The surface that this nanobody covered on its target, a PqqD family protein from Terasakiella pusilla, centred on a short, largely hydrophobic loop. On one side lay strands offering further nonpolar side chains, and on the other a helix lined with polar and acidic ones.

Target sequence: MSIQESSVILRSDHVLSTEIDDEVVLMHTKNGQYYGLDAISGYIWQKLEAPILVSDLFSQLIQEYQEEEERIRLDSLRLLDKMLTSKLIEIKD

Starting nanobody sequence: QVQLQESGGGLVQAGGSLRLSCAASGSISSDHTLTWYRQAPGKQREWVATMIRGEALYYASSVEGRFTLSRDNAKNTVYLQMNSLKPEDTAVYYCNLLFYPDNYWGQGTQVTVSS

In silico complex, binder last:
């Protein structure tokens, strides 16, 4: 399963989050694992407070960062796939 | 510039119903994604329900089956019908309207559900 720009994604119900000095720390309540998010992953996490269309998320990232659009899309898809594999997010369909 | 105004909150007995409205002003496209959030005193803001681009509807598990989103395009208004209300639904309810580059918030409407 892979995330596409047409996907709608949201946070898993089984993840608790806190923010410490602009760093997001997640705990998955079913497996007990902790995840520290870097600045970009933390930004993405904050945008997932509600379900979001991935293409809309990318539009916000492109507005926020001074990188080429295709680079942002590729890097963000890679980050989202990692979050999906870690069961931090889900694809809604 | 768009302004959002929530309305329809109030005091209701457990098991009752309320309908919240989120009305948008200005030149807002119907392609915007509208989300309802709620925040109870001393708690973090919680996602409630989302209408993606005026079409796909999603609900938090805590409200699924009880809350329903609907839309009146002529009035630039989205509604949240809240049925079978419980005391834990007590919160200030906010609407958010998102379509790049637009990201607008309303001021909130209080919902209080008494047991």

Nothing here rests on a binding experiment, as every structure and every effect was computed. Residues are numbered sequentially along each chain, without an antibody numbering scheme.

In the starting model, the nanobody's framework held the central loop: Tyr37 lay against target Glu49 and Ala50, Arg45 formed a salt bridge with Glu49, and Trp47 covered Leu10, Ala50 and Pro51. Framework Ser61 hydrogen-bonded to target Asp13. From CDR2, Thr50 met target Pro51, Ile52 met Val8 and the target's own Ile52, and Tyr58 rested on Val8, Pro51 and Lys92. Binder Arg53 lay along target Leu53 and paired with Asp56. CDR3 reached the helix, placing Leu98 against target Gln60 and Tyr100 against Ser59 and Gln63. Each variant was compared with its parent sequence, the best design up to that point.

The first variant changed glutamate 55 to glycine and alanine 56 to serine in CDR2, and predicted affinity increased. Neither position made a lasting contact before or after. Nearby, however, binder Arg53 gained a hydrogen bond to target Ser55, and both it and Leu98 settled against target Asp56, while Tyr100 left Gln63. A more flexible turn, or the removal of a negative charge, may have helped Arg53 engage. Both mutations were carried forward.

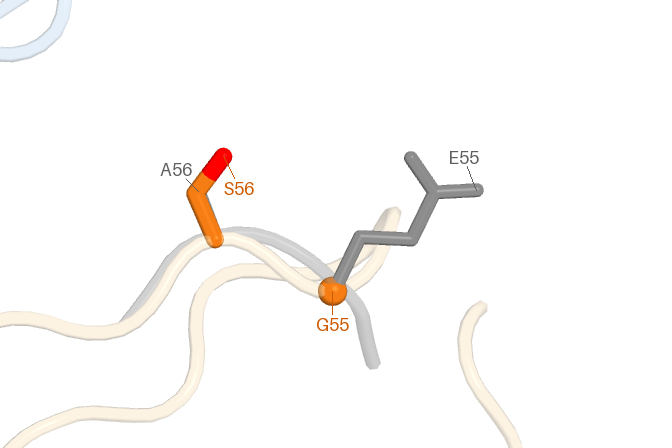
Glutamate 55 to glycine and alanine 56 to serine, with old side chains gray and new ones orange; target residues, blue in close-ups, are too distant to appear. These views use one predicted model apiece and draw its polar contacts as dashes; the discussion ignores those that don't recur across predictions.

Mutating threonine 33 to arginine in CDR1 and aspartate 102 to arginine in CDR3 increased predicted affinity again. Thr33 had only grazed target Asp56, whereas the longer arginine donated a hydrogen bond to the backbone of target Pro51. Position 102 had no steady partner in either form. Binder Tyr100 gained packing on target Gln60 and Gln63 and a hydrogen bond to Glu64, although binder Ile52 and Leu98 loosened. The backbone bond and the added positive charge near an acidic surface could both have contributed. This became the parent sequence.

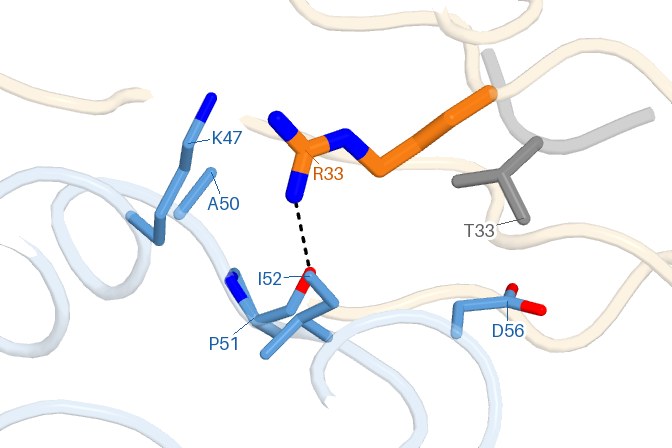
Threonine 33 to arginine, beside target Lys47, Ala50, Pro51, Ile52 and Asp56.

With serine 30 to aspartate in CDR1 and asparagine 103 to aspartate in CDR3, predicted affinity stayed about the same. Neither site engaged the target before or after, so the new carboxylates apparently had nothing to pair with. The parent sequence was kept.

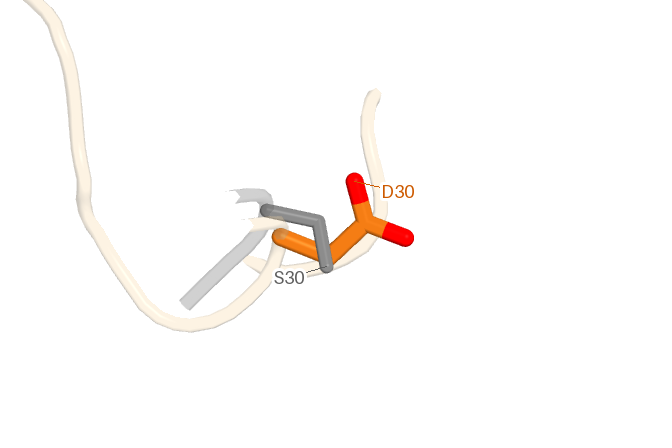
Serine 30 to aspartate, with no target residue near enough to draw.

Pairing histidine 32 to aspartate in CDR1 with asparagine 103 to aspartate decreased predicted affinity. Position 32 remained out of contact, and Asp103 merely brushed target Lys47. The hydrogen bonds from binder Ser61 to target Asp13 and from Tyr100 to Glu64 disappeared, though Tyr100 picked up Ser59. Since Asp103 had just been tolerated, an indirect effect of Asp32 seemed the likelier cause.

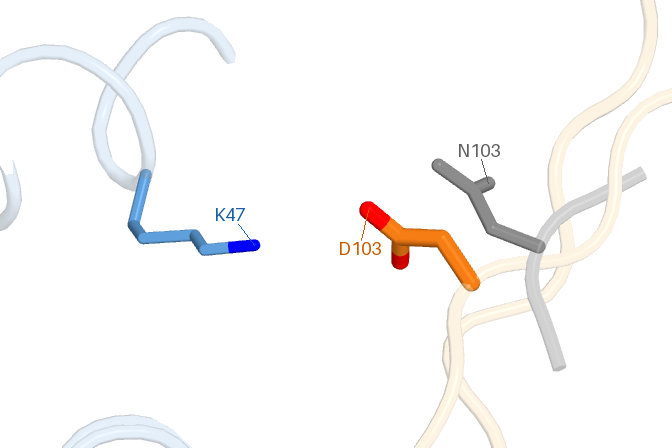
Asparagine 103 to aspartate, with target Lys47.

Isoleucine 52 to tryptophan and tyrosine 58 to valine, both in CDR2, brought a large decrease in predicted affinity. In the parent, binder Ile52 sat lightly against target Val8, Pro51 and Leu53, while Tyr58 spread its ring over Val8, Pro51 and Lys92. The variant could not be placed reliably on the target. Both replacements were hydrophobic, which suggested that shape mattered too: tryptophan may have crowded the patch, and valine lacked the ring's reach.

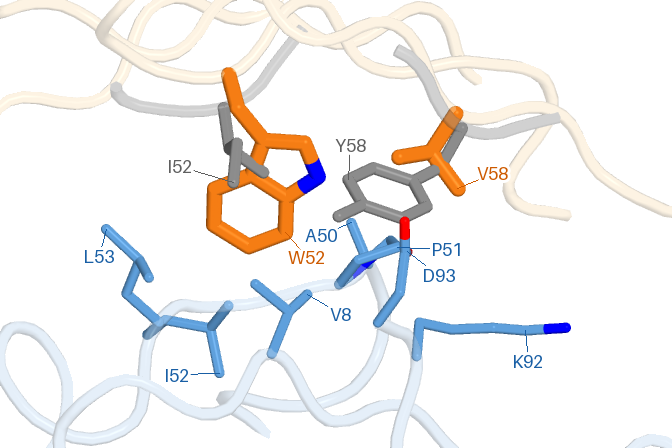
Isoleucine 52 to tryptophan and tyrosine 58 to valine, overlaid on the parent's pose near target Val8, Pro51, Leu53 and Lys92.

When tyrosine 58 to asparagine was combined with tyrosine 100 to arginine, predicted affinity fell sharply. The mutations removed aromatic rings from both flanks of the interface, one over target Val8 and Pro51, the other over Gln60 and Gln63. No dependable binding geometry emerged, and the loss could not be divided between them.

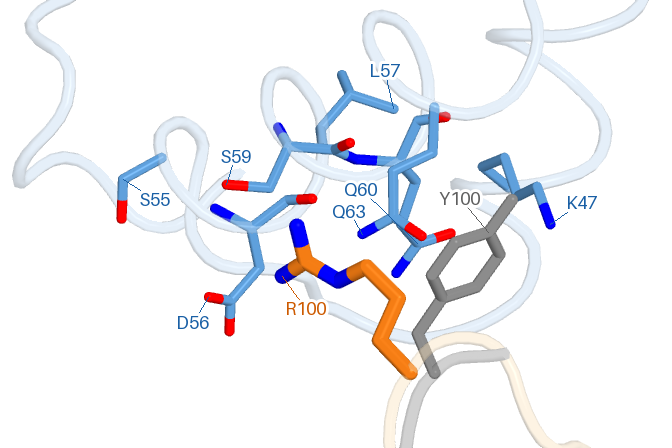
Tyrosine 100 to arginine, superimposed on the parent's pose beside target Asp56, Ser59, Gln60 and Gln63.

In CDR3, leucine 98 to proline with tyrosine 100 to glutamate greatly decreased predicted affinity. Proline gave up the leucine's faint contact with target Gln60. Glutamate still lay against Gln60 and Gln63 but lost the hydrogen bond to Glu64, and binder Arg33 gained contact with target Ile52. These modest shifts hardly accounted for so large a drop. Proline may have strained the loop, or the new carboxylate may have been repelled by the helix's acidic residues.

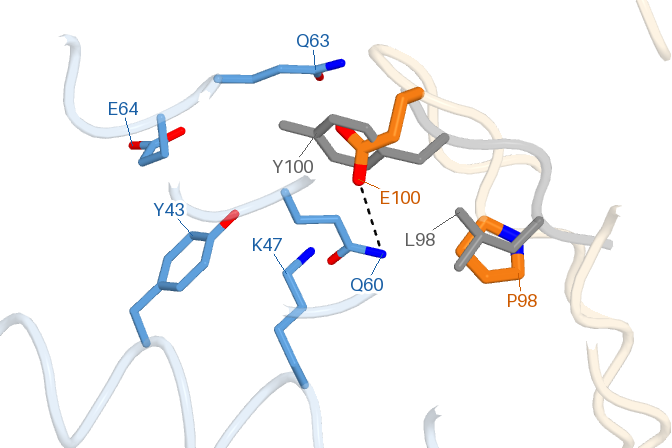
Leucine 98 to proline and tyrosine 100 to glutamate, with target Lys47, Gln60, Gln63 and Glu64.

Changing arginine 33 to glycine and arginine 53 to lysine produced a steep decrease in predicted affinity, and the modelled placement became uncertain. Glycine had no side chain to reach the backbone of target Pro51. Lysine kept the charge that had paired with target Asp56, but lacked arginine's flat, branched group of hydrogen-bond donors. Either loss could have mattered.

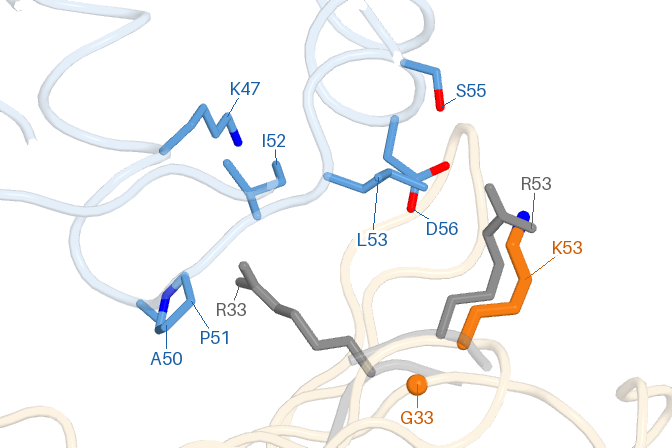
Arginine 33 to glycine and arginine 53 to lysine, near target Pro51, Leu53, Ser55 and Asp56.

Reverting arginine 33 to threonine while mutating tyrosine 100 to asparagine left predicted affinity essentially unchanged. The bond to target Pro51 went, as did the tyrosine's helix contacts and the bond from binder Ser61 to Asp13. In exchange, Asn100 hydrogen-bonded to target Ser59, and binder Ile52 again nestled against target Val8 and Ile52. Gains and losses seemed to cancel, and the parent sequence stayed.

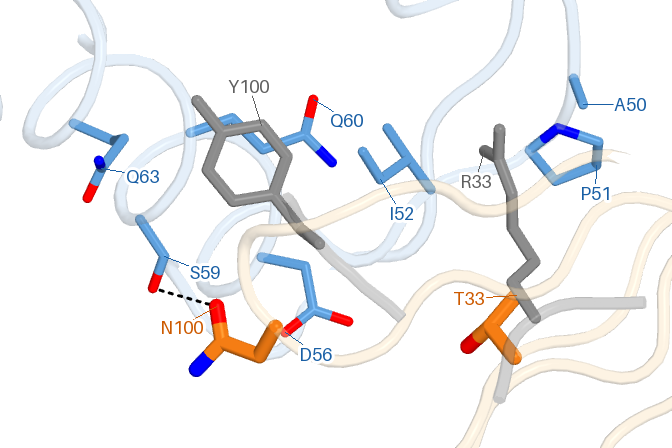
Arginine 33 to threonine and tyrosine 100 to asparagine, with target Pro51, Asp56, Ser59 and Gln60.

Arginine 33 to glutamate, together with isoleucine 52 to valine, lowered predicted affinity greatly and left no trustworthy model of the complex. Glutamate could not donate a hydrogen bond to the backbone of target Pro51, and it would have brought negative charge near Asp56. Valine also shortened a side chain that only just reached the target's hydrophobic patch.

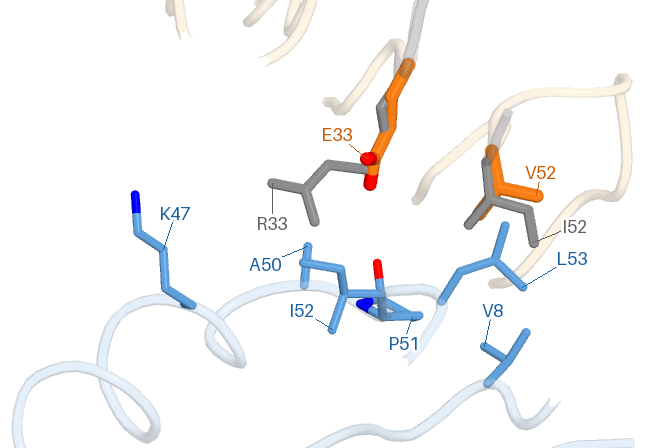
Arginine 33 to glutamate and isoleucine 52 to valine, overlaid on the parent's pose by target Val8, Lys47, Pro51 and Leu53.

For isoleucine 52 to lysine plus tyrosine 58 to arginine, the predicted decrease in affinity was large. The original residues had faced target Val8 and Pro51, and the variant found no convincing pose. Covering that nonpolar surface with charged groups would probably have stripped them of water with little in return.

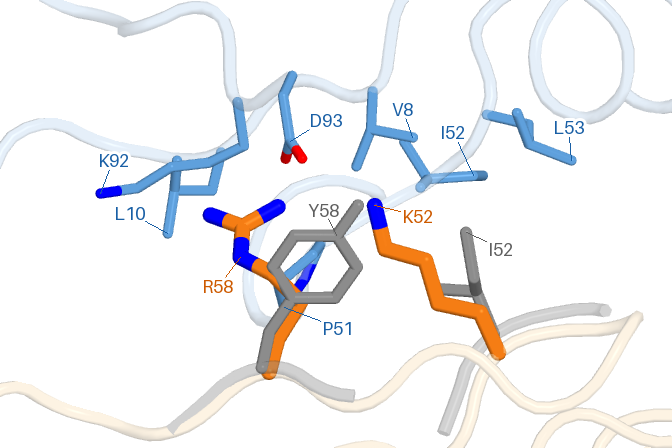
Isoleucine 52 to lysine and tyrosine 58 to arginine, set on the parent's pose with target Val8, Pro51, Lys92 and Asp93.

A variant carrying isoleucine 52 to alanine, leucine 98 to arginine and tyrosine 100 to arginine had far lower predicted affinity. Its position on the target was unresolved. Alanine would have withdrawn from target Val8, Pro51 and Leu53, while the arginines replaced uncharged residues that had met Gln60. No single mutation could be blamed.

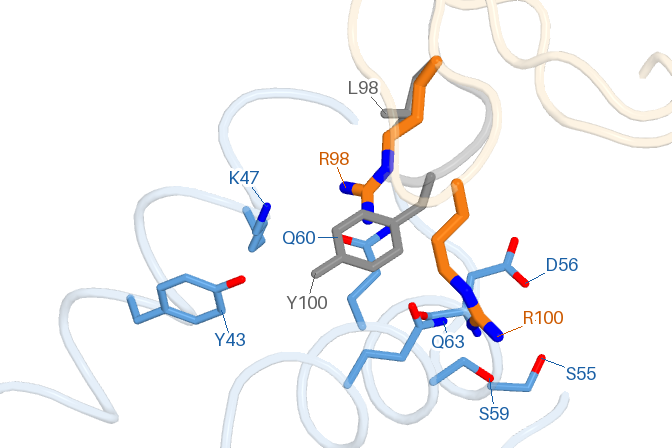
Leucine 98 to arginine and tyrosine 100 to arginine, superimposed on the parent's pose near target Lys47, Asp56, Gln60 and Gln63.

Arginine 33 to lysine and tyrosine 100 to lysine together decreased predicted affinity. Lys33 preserved the hydrogen bond to the backbone of target Pro51. Lys100, however, only skimmed Asp56 and Ser59, giving up the tyrosine's hold on Gln60, Gln63 and Glu64. The contacts therefore pointed to an uncompensated loss at position 100.

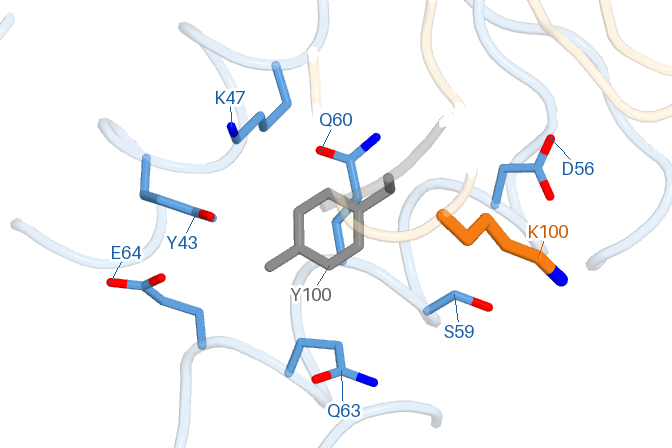
Tyrosine 100 to lysine, among target Asp56, Ser59, Gln60, Gln63 and Glu64.

After isoleucine 52 to threonine and tyrosine 58 to asparagine, predicted affinity dropped steeply, and no well-defined complex was obtained. Both replacements were smaller and more polar, so they presumably covered target Val8 and Pro51 poorly, even without the burden of a charge.

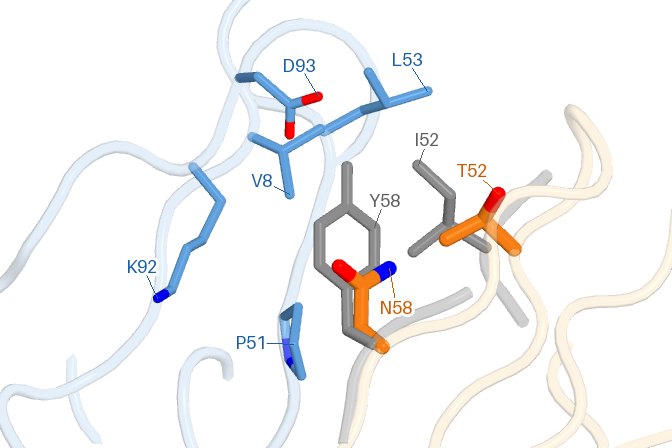
Isoleucine 52 to threonine and tyrosine 58 to asparagine, laid over the parent's pose with target Val8, Pro51, Leu53 and Lys92.

Combining isoleucine 52 to threonine with proline 101 to tyrosine in CDR3 also caused a large decrease in predicted affinity. Pro101 had been in marginal contact with target Gln63, and the variant's contacts could not be assigned with confidence. Keeping Tyr58 was thus not enough. A polar group at binder position 52, or the loss of proline's restraint on CDR3, might have been responsible.

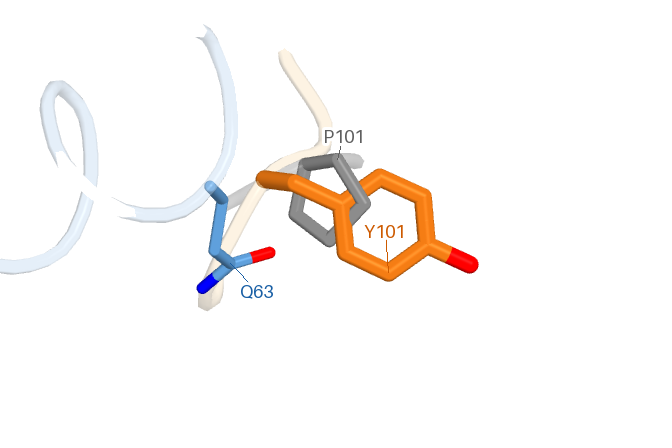
Proline 101 to tyrosine, overlaid on the parent's pose next to target Gln63.

Threonine 50 to serine in CDR2, made with tyrosine 100 to arginine, decreased predicted affinity. Serine kept the same light touch on target Ala50 and Pro51. Arg100 traded the tyrosine's contacts for a salt bridge with target Asp56, while binder Ile52 and Pro101 drew closer to Val8 and Gln63, respectively. The new bridge may have added little because Asp56 already had a partner in binder Arg53.

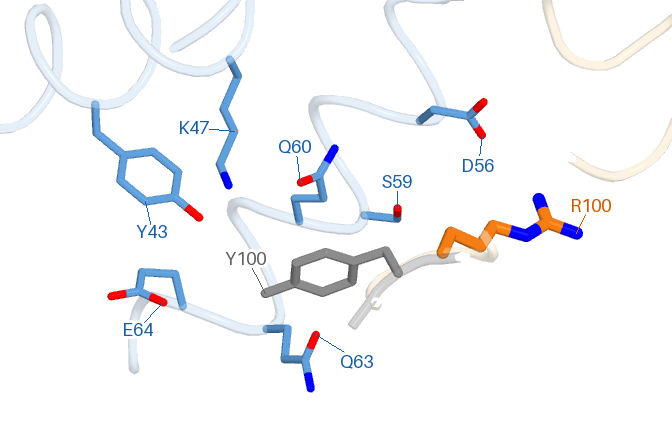
Tyrosine 100 to arginine, with target Asp56, Ser59, Gln60, Gln63 and Glu64.

The CDR3 mutations phenylalanine 99 to lysine, tyrosine 100 to glycine and asparagine 103 to aspartate increased predicted affinity. Position 99 stayed off the target, and glycine surrendered the tyrosine's contacts. Yet Asp103 now formed a salt bridge with target Lys47 and a hydrogen bond to Gln60, and binder Pro101 lay closely along the helix. Binder Ile52 regained target Val8 and, along with Leu98, met target Ile52, although the Ser61 bond to Asp13 was lost. Asp103 had formed no such bridge in the variants that kept Phe99 and Tyr100, so glycine may have freed the loop to reposition it. This became the parent sequence.

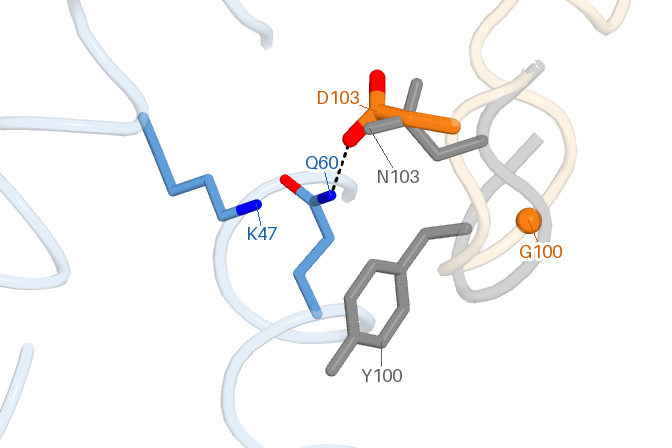
Tyrosine 100 to glycine and asparagine 103 to aspartate near target Lys47 and Gln60, with the earlier binder laid onto the new pose.

Introducing threonine 50 to valine, isoleucine 52 to proline and proline 101 to arginine sharply decreased predicted affinity. Val50 still rested on target Pro51, but Pro52 scarcely reached the patch that isoleucine had covered, and binder Tyr58 slipped off Pro51. Arg101 kept target Gln63 and paired with Glu64, while losing the proline's packing on Ser59 and Gln60 and its backbone hydrogen bond to Gln60. Binder Leu98 also left target Ile52, and Asp103 lost its bond to Gln60. New bonds from binder Arg33 to the backbone of target Lys47 and Ala50 apparently could not offset the poorer fit.

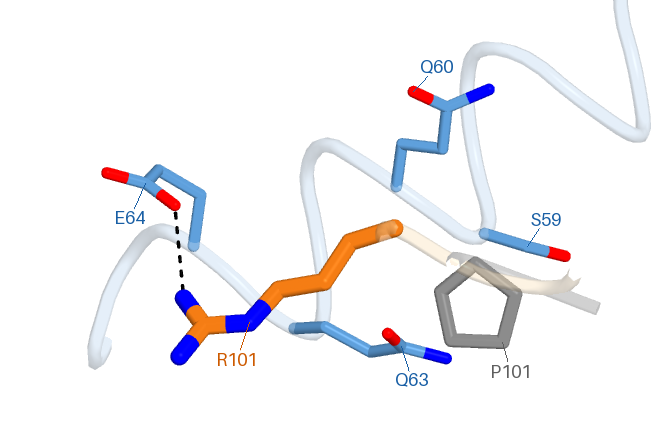
Proline 101 to arginine, beside target Ser59, Gln60, Gln63 and Glu64.

The best design overall combined threonine 33 to arginine, glutamate 55 to glycine, alanine 56 to serine, phenylalanine 99 to lysine, tyrosine 100 to glycine, aspartate 102 to arginine and asparagine 103 to aspartate. Its predicted affinity was far above that of the starting nanobody, and its interface was modelled with confidence.

Final nanobody sequence: QVQLQESGGGLVQAGGSLRLSCAASGSISSDHRLTWYRQAPGKQREWVATMIRGGSLYYASSVEGRFTLSRDNAKNTVYLQMNSLKPEDTAVYYCNLLKGPRDYWGQGTQVTVSS

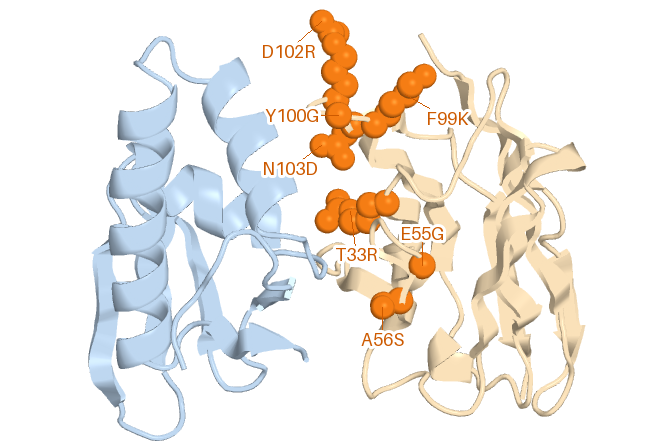
The whole final complex, with the target pale blue, the binder pale orange and the side chains that differ from the start as orange spheres.

The predictions favored, above all, close hydrophobic cover of target Val8 and Pro51, supplied by isoleucine at binder position 52 and tyrosine at 58. Binder Tyr37, Trp47 and Thr50 extended that cover along the target's loop. Around it, the favored design matched charges, with binder Arg45 facing target Glu49, Arg53 facing Asp56 and Asp103 facing Lys47. A long hydrogen-bond donor at binder position 33 suited the backbone of Pro51, although threonine was tolerated in one combination. Along the helix, the preferred CDR3 presented Leu98, Pro101 and Asp103, with glycine at 100 possibly allowing that arrangement.

The predictions argued against replacing binder Ile52 or Tyr58, whether with bulkier, smaller, polar or charged residues. They also disfavored variants with glycine or glutamate at 33, a charged residue at 100, or substitutions of Leu98 or Pro101. Because all of these mutations were made in combination, the recurring patterns were firmer guides than the result at any one position.